# Nanobody edits against a Janthinobacterium HPt domain-containing protein

Target sequence: MPAYRHIDPAVLFQATGHDLEMFRTLSQTYLDTSPAMFAHVEQAVRGGVAQAIVHSCHTLRGTVALLGASALVARLAELEHLVRHHGMAAAGWLDETAALVDAVALEVRRSMLDYTGAQA

Starting nanobody: QVQLVESGGGLVQAGGSLRLSCAASGSTFSIFAMGWYRQAPGKQRELVAAIILKDIPRYGDFVKGRFTISRGNAKNTVYLQMNSLSVEDTAVYYCAALVFGPDEPEGFYWGQGTQVTVSS

Structure prediction before any mutation:
């Protein structure tokens, strides 16, 4: 199996200057906060307020970029683009993106084990 | 370019308290995490405390209960309240920030360090 399909933990590790303590701390913080961050996106999409959608997506996009989650970054950028130009999200976007958010979280959990296990 | 300016270090007797401050300035940027590391002579640099995503405090294992990190009213400012100090807390304390640029992470920035000396 490929090591990671939805993230690139080397991106975060390099950004921390190869500091395992900070890598673990930031990874755990993402796991603790990403449900709330995505819930803000969901609320904004359901409320139909373009500025709220763009703002919440931008915040989450910046966060997941640190994880090297290129596909999720692209999904969030797509929504921002569609909302700015058409005023609404595509049908099915929330369900598809929620699945990707879950997949990213699973790989972040695995990356924490992989990186600390490599130190052993 | 981001500049981090620390203040508040100095000499204190064991059992005493100090409050460190750090302000980030420079070009337009987003701060993902901001806080402090410390390094005592002959030891590795270690995380003391950080605020992640503007409002989530994280602490090194040794620090819980004695130190508190908080945000200031001023933008991009954090404080570290250090209580019940002991000789083992003597170190140079460095402000650090993980900065996110428009498209991708820019990395860690470090302050010049402020000396904290705890006398018995």
């Amino acid at each position: 199996m490929p090591a990671y399909r939805h993230i690139d933990p080397a991106v975060l590790f390099q950004a921390t200057g190869h500091d395992l303590e900070m890598f673990r701390t930031l990874s755990q913080t993402y796991l603790d906060t990403s449900p709330a961050m995505f819930a803000h996106v969901e609320q904004a999409v359901r409320g139909g307020v373009a500025q709220a959608i763009v703002h919440s997506c931008h915040t989450l996009r910046g966060t997941v970029a640190l994880l090297g989650a290129s596909a999720l970054v692209a999904r969030l950028a797509e929504l921002e683009h569609l909302v700015r130009h058409h005023g609404m999200a595509a049908a099915g976007w929330l369900d598809e993106t929620a699945a990707l958010v879950d997949a990213v979280a699973l790989e972040v959990r695995r990356s924490m084990l992989d990186y600390t296990g490599a130190q052993a | 370019q981001v500049q981090l300016v620390e203040s508040g270090g100095g000499l204190v007797q064991a059992g005493g308290s100090l409050r460190l401050s750090c302000a980030a300035s420079g070009s337009t940027f987003s701060i993902f995490a901001m806080g402090w590391y410390r390094q005592a002579p002959g030891k590795q640099r270690e995380l003391v405390a950080a605020i992640i995503l503007k409002d989530i405090p994280r602490y090194g294992d040794f620090v819980k209960g004695r130190f508190t990190i908080s945000r200031g009213n001023a933008k991009n400012t954090v404080y570290l309240q250090m209580n019940s100090l002991s000789v083992e807390d003597t170190a140079v304390y460095y402000c650090a920030a993980l900065v996110f640029g428009p498209d991708e992470p820019e990395g860690f920035y470090w302050g010049q360090g402020t000396q904290v000396t705890v006398s018995s």

All structures and binding effects here are computed predictions, and experiments could show something different.

## CDR3 position 108

Problem: The binder's Phe108 rests against target Thr16 and Met22. What does F108L do?

Solution: The predicted effect is neutral, so the starting design remains the reference. Leu108 keeps the contact with target Thr16, loses Met22 and forms a backbone-to-backbone hydrogen bond with Ala15. The binder's Phe100 also parts from target Leu66. An aromatic ring appears dispensable at position 108.

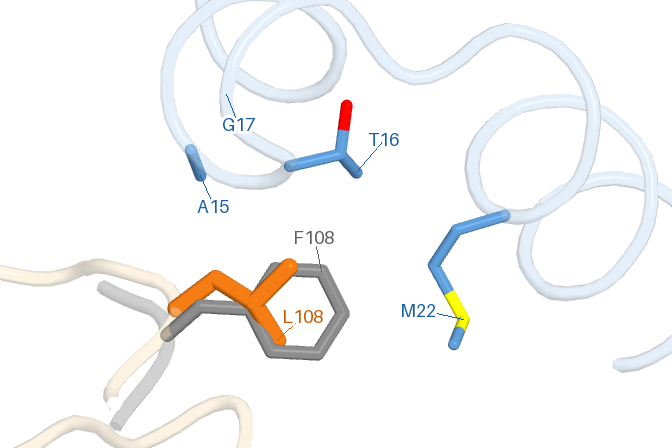
F108L beside target Ala15, Thr16 and Met22, with the old side chain gray, the new one orange and target residues blue. Dashes in these pictures mark polar contacts in a single prediction; the discussion ignores those that don't recur across predictions.

Problem: F108T puts a small polar side chain in place of the same ring, next to target Thr16 and Met22. How does this mutant fare?

Solution: It has a large positive predicted effect and becomes the reference. Thr108 gives up both packing contacts and hydrogen-bonds to the backbone of target Ala15. A compact, beta-branched residue with a hydroxyl may suit this helix end better than a larger hydrophobic one.

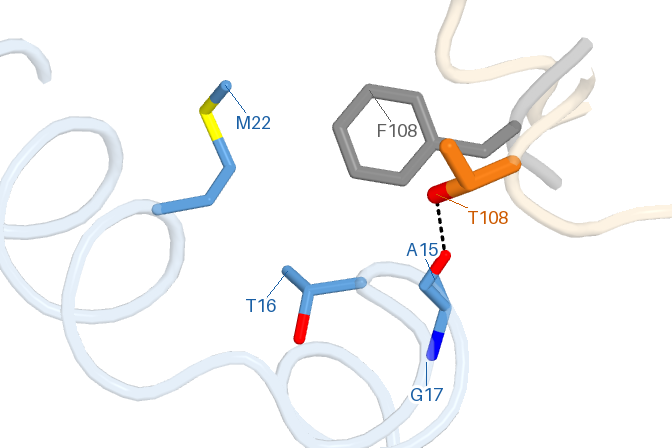
F108T with target Ala15, Thr16, Gly17 and Met22.

## The CDR2 and CDR3 surfaces

Problem: In CDR2, Ile52 contacts target Leu26 and Thr29, and Ile56 contacts Thr29 and Thr33. In CDR3, Phe100 now lies against target Val11, Ala65 and Leu66. What follows from I52K/I56L/F100Y?

Solution: The predicted effect is strongly negative, and the mutant cannot be placed reliably on the target. Burying a lysine charge beside target Leu26 could be costly, but this mutant does not separate the three edits.

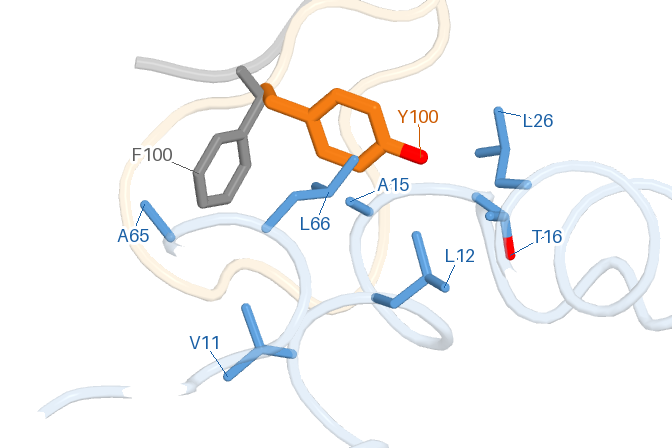
F100Y overlaid on the reference pose, near target Val11, Ala65 and Leu66.

Problem: The binder's Arg58 lies along target Thr25 and Thr29, hydrogen-bonds to Thr29 and forms a salt bridge with Asp32. Its Ile52 meets target Leu26 and Thr29, and its Leu98 meets Ala15, Thr16 and Leu66. What happens with I52T/R58K/L98I?

Solution: Together these edits have a large negative predicted effect. No dependable binding geometry emerges. Each looks modest, yet they alter polarity, reach and branching at three contact sites, and any of them could be responsible.

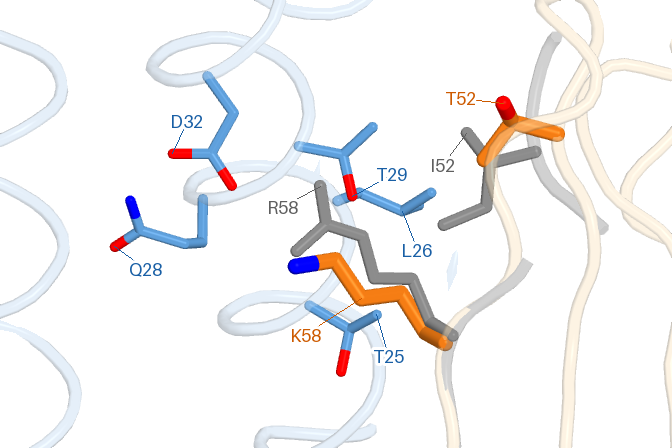
R58K and I52T overlaid on the reference pose, with target Thr25, Leu26, Thr29 and Asp32.

Problem: Asp103 in CDR3 has no consistent contact with the target. What comes of D103M?

Solution: The predicted effect is negative by a wide margin. Met103 only grazes target Arg61, Ala65 and Val73, while the binder's Pro105 gains contact with target Leu66. These contacts do not explain the drop.

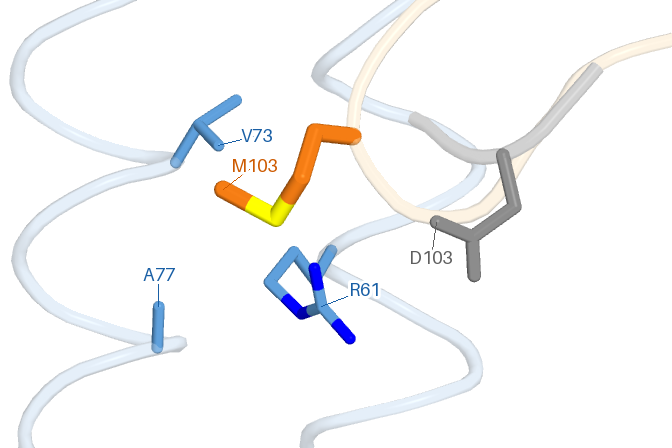
D103M near target Arg61, Val73 and Ala77, with the old binder overlaid on the new pose.

Problem: The binder's Gly107 just brushes target Ala15. How does the design respond to G107P?

Solution: A strongly negative effect is predicted, with no trustworthy model of the complex. Proline restricts the backbone and removes its amide hydrogen, so it may prevent a CDR3 shape that glycine allows.

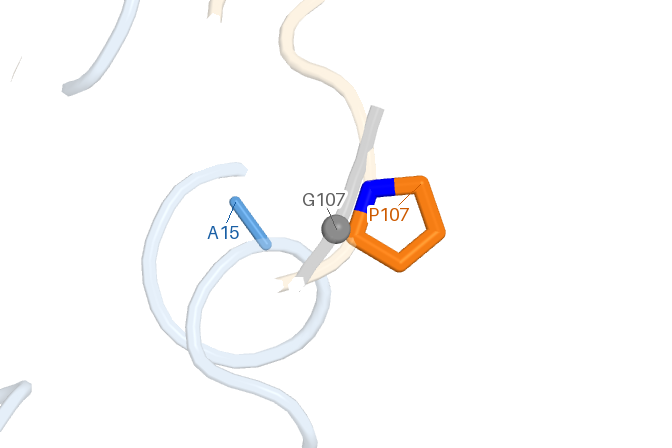
G107P beside target Ala15.

Problem: R58K on its own keeps the positive charge of the binder residue that engages target Thr25, Thr29 and Asp32. What is the result?

Solution: The predicted effect is large and negative. Lys58 still touches target Thr25, but its salt bridge goes to Glu21 and the binder shifts. The binder's Leu47 loses its packing and backbone hydrogen bond with target Glu21, its Ile56 leaves Thr29, and its Leu53 gains Thr33. Arginine's long, forked side chain probably links target Thr29 and Asp32 in a way that charge alone cannot.

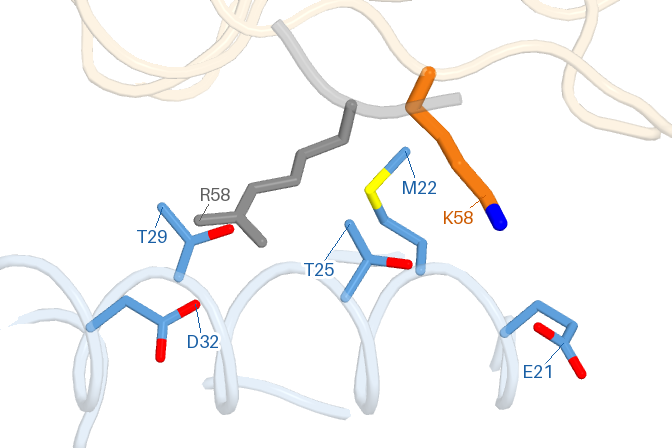
R58K with target Glu21, Thr25, Thr29 and Asp32.

Problem: G107V adds a branched side chain where the binder's glycine lightly touches target Ala15. What does that do?

Solution: Here too the predicted effect is strongly negative, and the binder's placement is uncertain. Since valine and proline both fare poorly, this position likely depends on glycine's small size or backbone freedom.

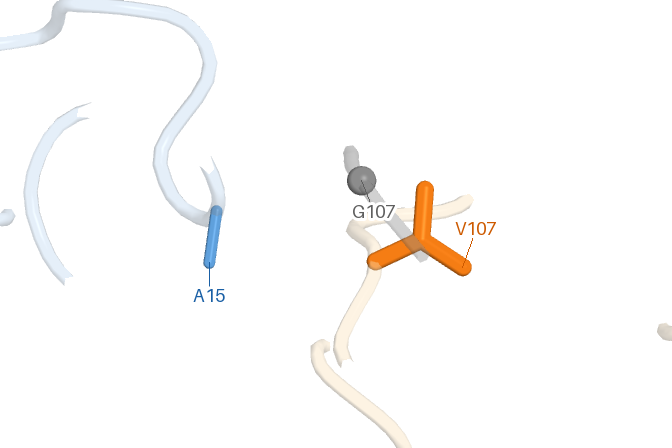
G107V beside target Ala15.

Problem: The binder's Ile52 sits against target Leu26 and Thr29. What happens when I52L moves its branch point?

Solution: This mutant has a large negative predicted effect and yields no reliable bound arrangement. Leucine matches isoleucine in size and is similarly hydrophobic, which suggests that shape matters here.

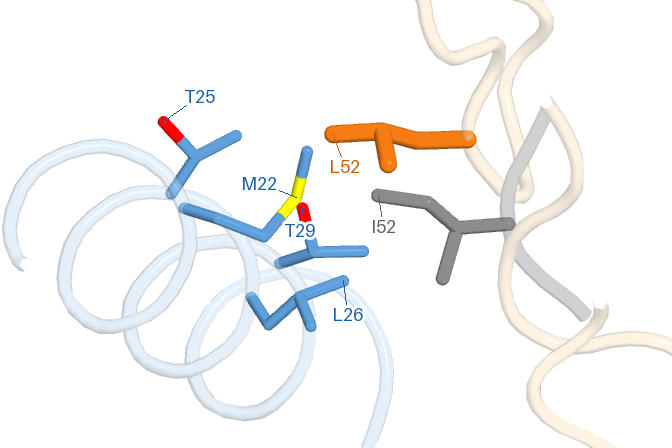
I52L with target Met22, Thr25, Leu26 and Thr29.

Problem: The binder's Thr108 hydrogen-bonds to the backbone of target Ala15. How does T108N compare?

Solution: Its predicted effect is sharply negative. Asn108 retains that hydrogen bond, while the binder's framework Tyr37 stops packing against target Asp19. The bond alone therefore seems insufficient to explain threonine's advantage, and its compact, branched shape may also count.

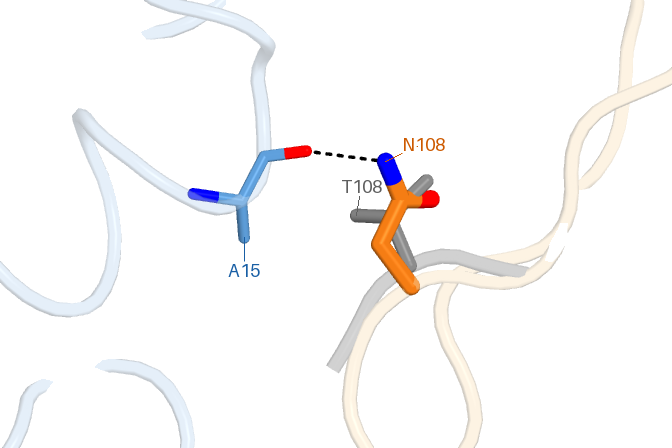
T108N beside target Ala15, with the old binder overlaid on the new pose.

Problem: F100Y by itself adds a hydroxyl to the binder ring that contacts target Val11, Ala65 and Leu66. What changes?

Solution: The predicted effect is strongly negative. Tyr100 leaves those partners and rests on target Gly62. The longer, more polar ring is probably a poor match for this hydrophobic patch.

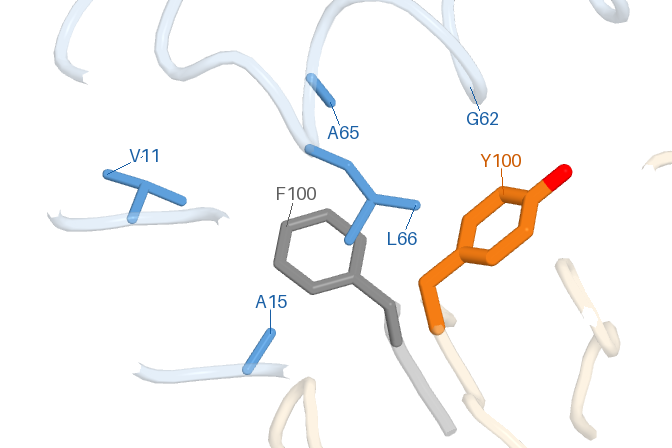
F100Y with target Val11, Gly62, Ala65 and Leu66.

## The three CDRs around target Leu26 and Leu66

Problem: Phe32 in CDR1 packs against target Leu26, Thr63 and Leu66. The binder's Leu53 skims target Thr33, Met37 and Thr63, and its Phe100 covers Val11, Ala65 and Leu66. What does F32Y/L53N/F100G do?

Solution: The combination has a large negative predicted effect, and no convincing complex is modelled. Two hydrophobic side chains become more polar and a third disappears, which plausibly erodes the nonpolar interface. The share of each edit is unknown.

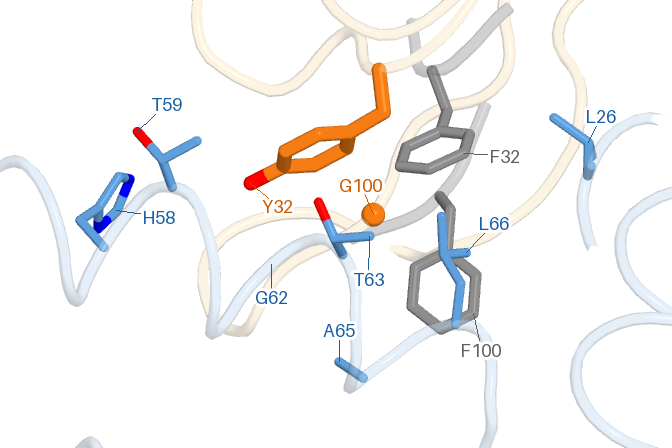
F32Y and F100G with target Leu26, Thr63, Ala65 and Leu66.

Problem: F32N/I52V/R58N shortens three binder residues: Phe32 on target Leu26, Thr63 and Leu66; Ile52 on Leu26 and Thr29; and Arg58 on Thr25, Thr29 and Asp32. How does it fare?

Solution: The predicted effect is heavily negative. Asn32 keeps only target Leu66, whereas Val52 retains both partners. Asn58 still touches target Thr25 and hydrogen-bonds to Thr29, but the salt bridge is gone. The binder's Leu53 gains target Thr29 and Tyr30. The missing ring and salt bridge are plausible causes, though neither is isolated here.

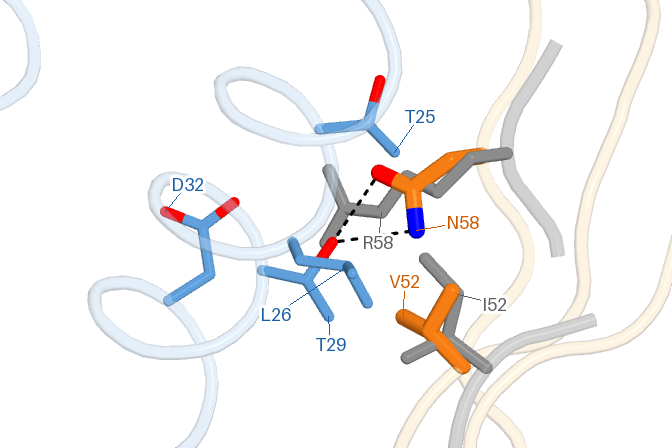
I52V and R58N with target Thr25, Leu26, Thr29 and Asp32.

Problem: F100M swaps the binder ring on target Val11, Ala65 and Leu66 for an unbranched hydrophobic chain. What is the outcome?

Solution: The predicted effect is positive, and the reference now carries F100M/F108T. Met100 contacts target Leu66, and the binder's Pro105 settles against target Val11, Ala15 and Leu66. Methionine may keep the patch nonpolar while letting the loop fit more closely than the rigid phenylalanine or tyrosine does.

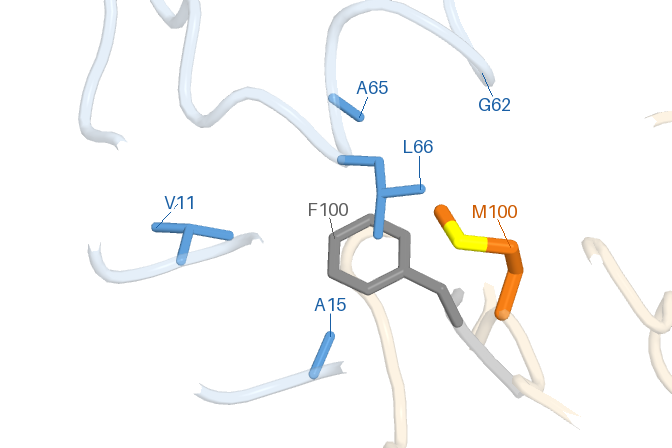
F100M with target Val11, Ala15, Ala65 and Leu66.

Problem: I52F enlarges the binder residue that touches target Leu26 and Thr29. How does it compare with the new reference?

Solution: A large negative effect is predicted, and the mutant has no well-defined position on the target. The ring may be too bulky, in keeping with the sensitivity to shape suggested by I52L.

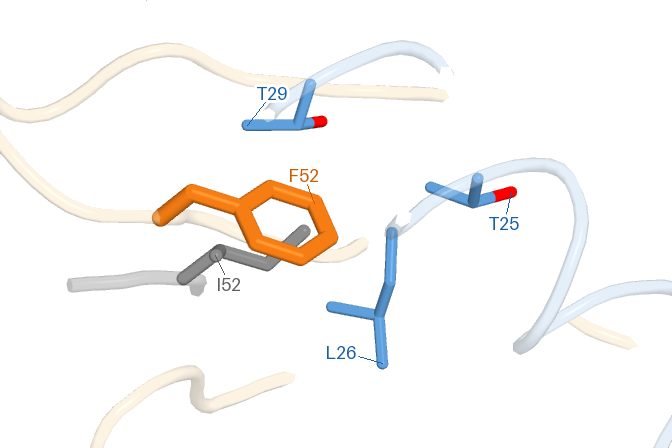
I52F with target Thr25, Leu26 and Thr29.

Problem: The binder's Phe32 spans target Leu26, Thr63 and Leu66. What follows from F32V?

Solution: The predicted effect is strongly negative. Val32 reaches only target Leu66. New contacts from binder Leu53, Met100 and Asp103 to target Thr29, Ala65 and Val73, respectively, do not compensate. Valine is hydrophobic but apparently too short to bridge the target's helices.

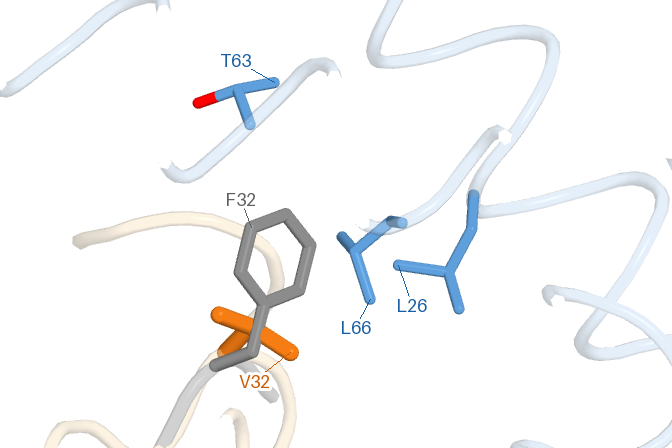
F32V with target Leu26, Thr63 and Leu66.

## The middle of CDR3

Problem: The binder's Gly101 and Pro102 make no lasting target contact, and its Asp103 now grazes target Ala65. What does G101R/P102D/D103M do?

Solution: Its predicted effect is positive, making this mutant the reference. Met103 packs against target His58 and Arg61, while Arg101 and Asp102 find no steady partner on the target. The binder's Leu98 gains target Leu66, and its Pro105 loses Val11 and Ala15.

D103M alone was strongly negative when the binder still had Phe100. The neighbouring edits, Met100, or both may reshape the loop so that Met103 reaches a better site, but no single edit can take the credit.

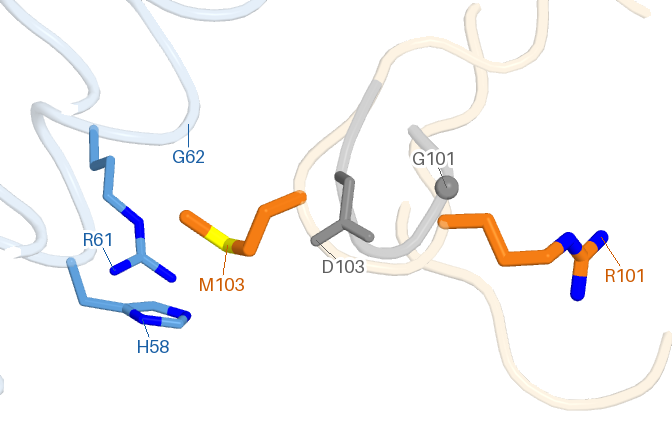
D103M and G101R with target His58, Arg61 and Gly62.

## The whole interface

The best design in the series carries F100M/G101R/P102D/D103M/F108T. Relative to the start, its predicted effect is large and positive.

Final nanobody: QVQLVESGGGLVQAGGSLRLSCAASGSTFSIFAMGWYRQAPGKQRELVAAIILKDIPRYGDFVKGRFTISRGNAKNTVYLQMNSLSVEDTAVYYCAALVMRDMEPEGTYWGQGTQVTVSS

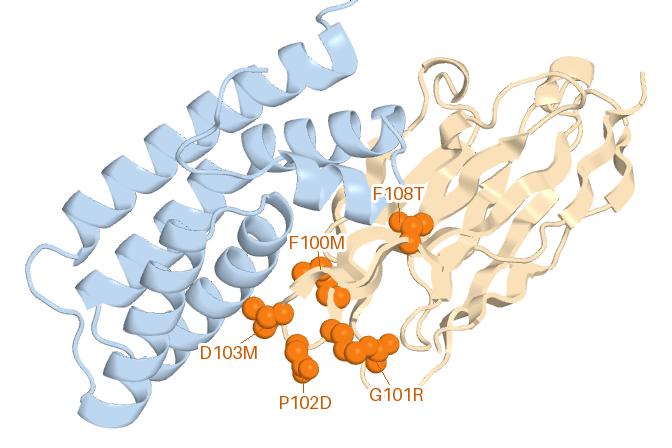
The whole final complex, with the target pale blue, the binder pale orange and side chains that differ from the start as orange spheres.

The predictions favor a closely fitted hydrophobic centre with polar contacts around it. The binder's Phe32 supplies a ring large enough to span target Leu26, Thr63 and Leu66, while its Ile52 supplies a beta-branched fit against Leu26 and Thr29, with Ile56 alongside. Arginine is favored at binder position 58, where it joins target Thr29 and Asp32. The framework residues Tyr37 and Leu47, which were never varied, contact the target between Asp19 and Thr25.

In CDR3, the predictions favor flexible, nonpolar methionine at 100, glycine at 107 and compact threonine at 108, bonded to the backbone of target Ala15. In the final model, binder Leu98 and Pro105 cover target Leu66, and Met100 rests on target Gly62. Methionine at binder position 103 is favored only in the company of the other loop edits.

The predictions disfavor shrinking the binder's Phe32, putting leucine or phenylalanine at 52, and replacing Gly107 with proline or valine. They also count against R58K, F100Y and T108N: on this target, keeping a residue's charge, ring or hydrogen bond appears insufficient when its shape changes.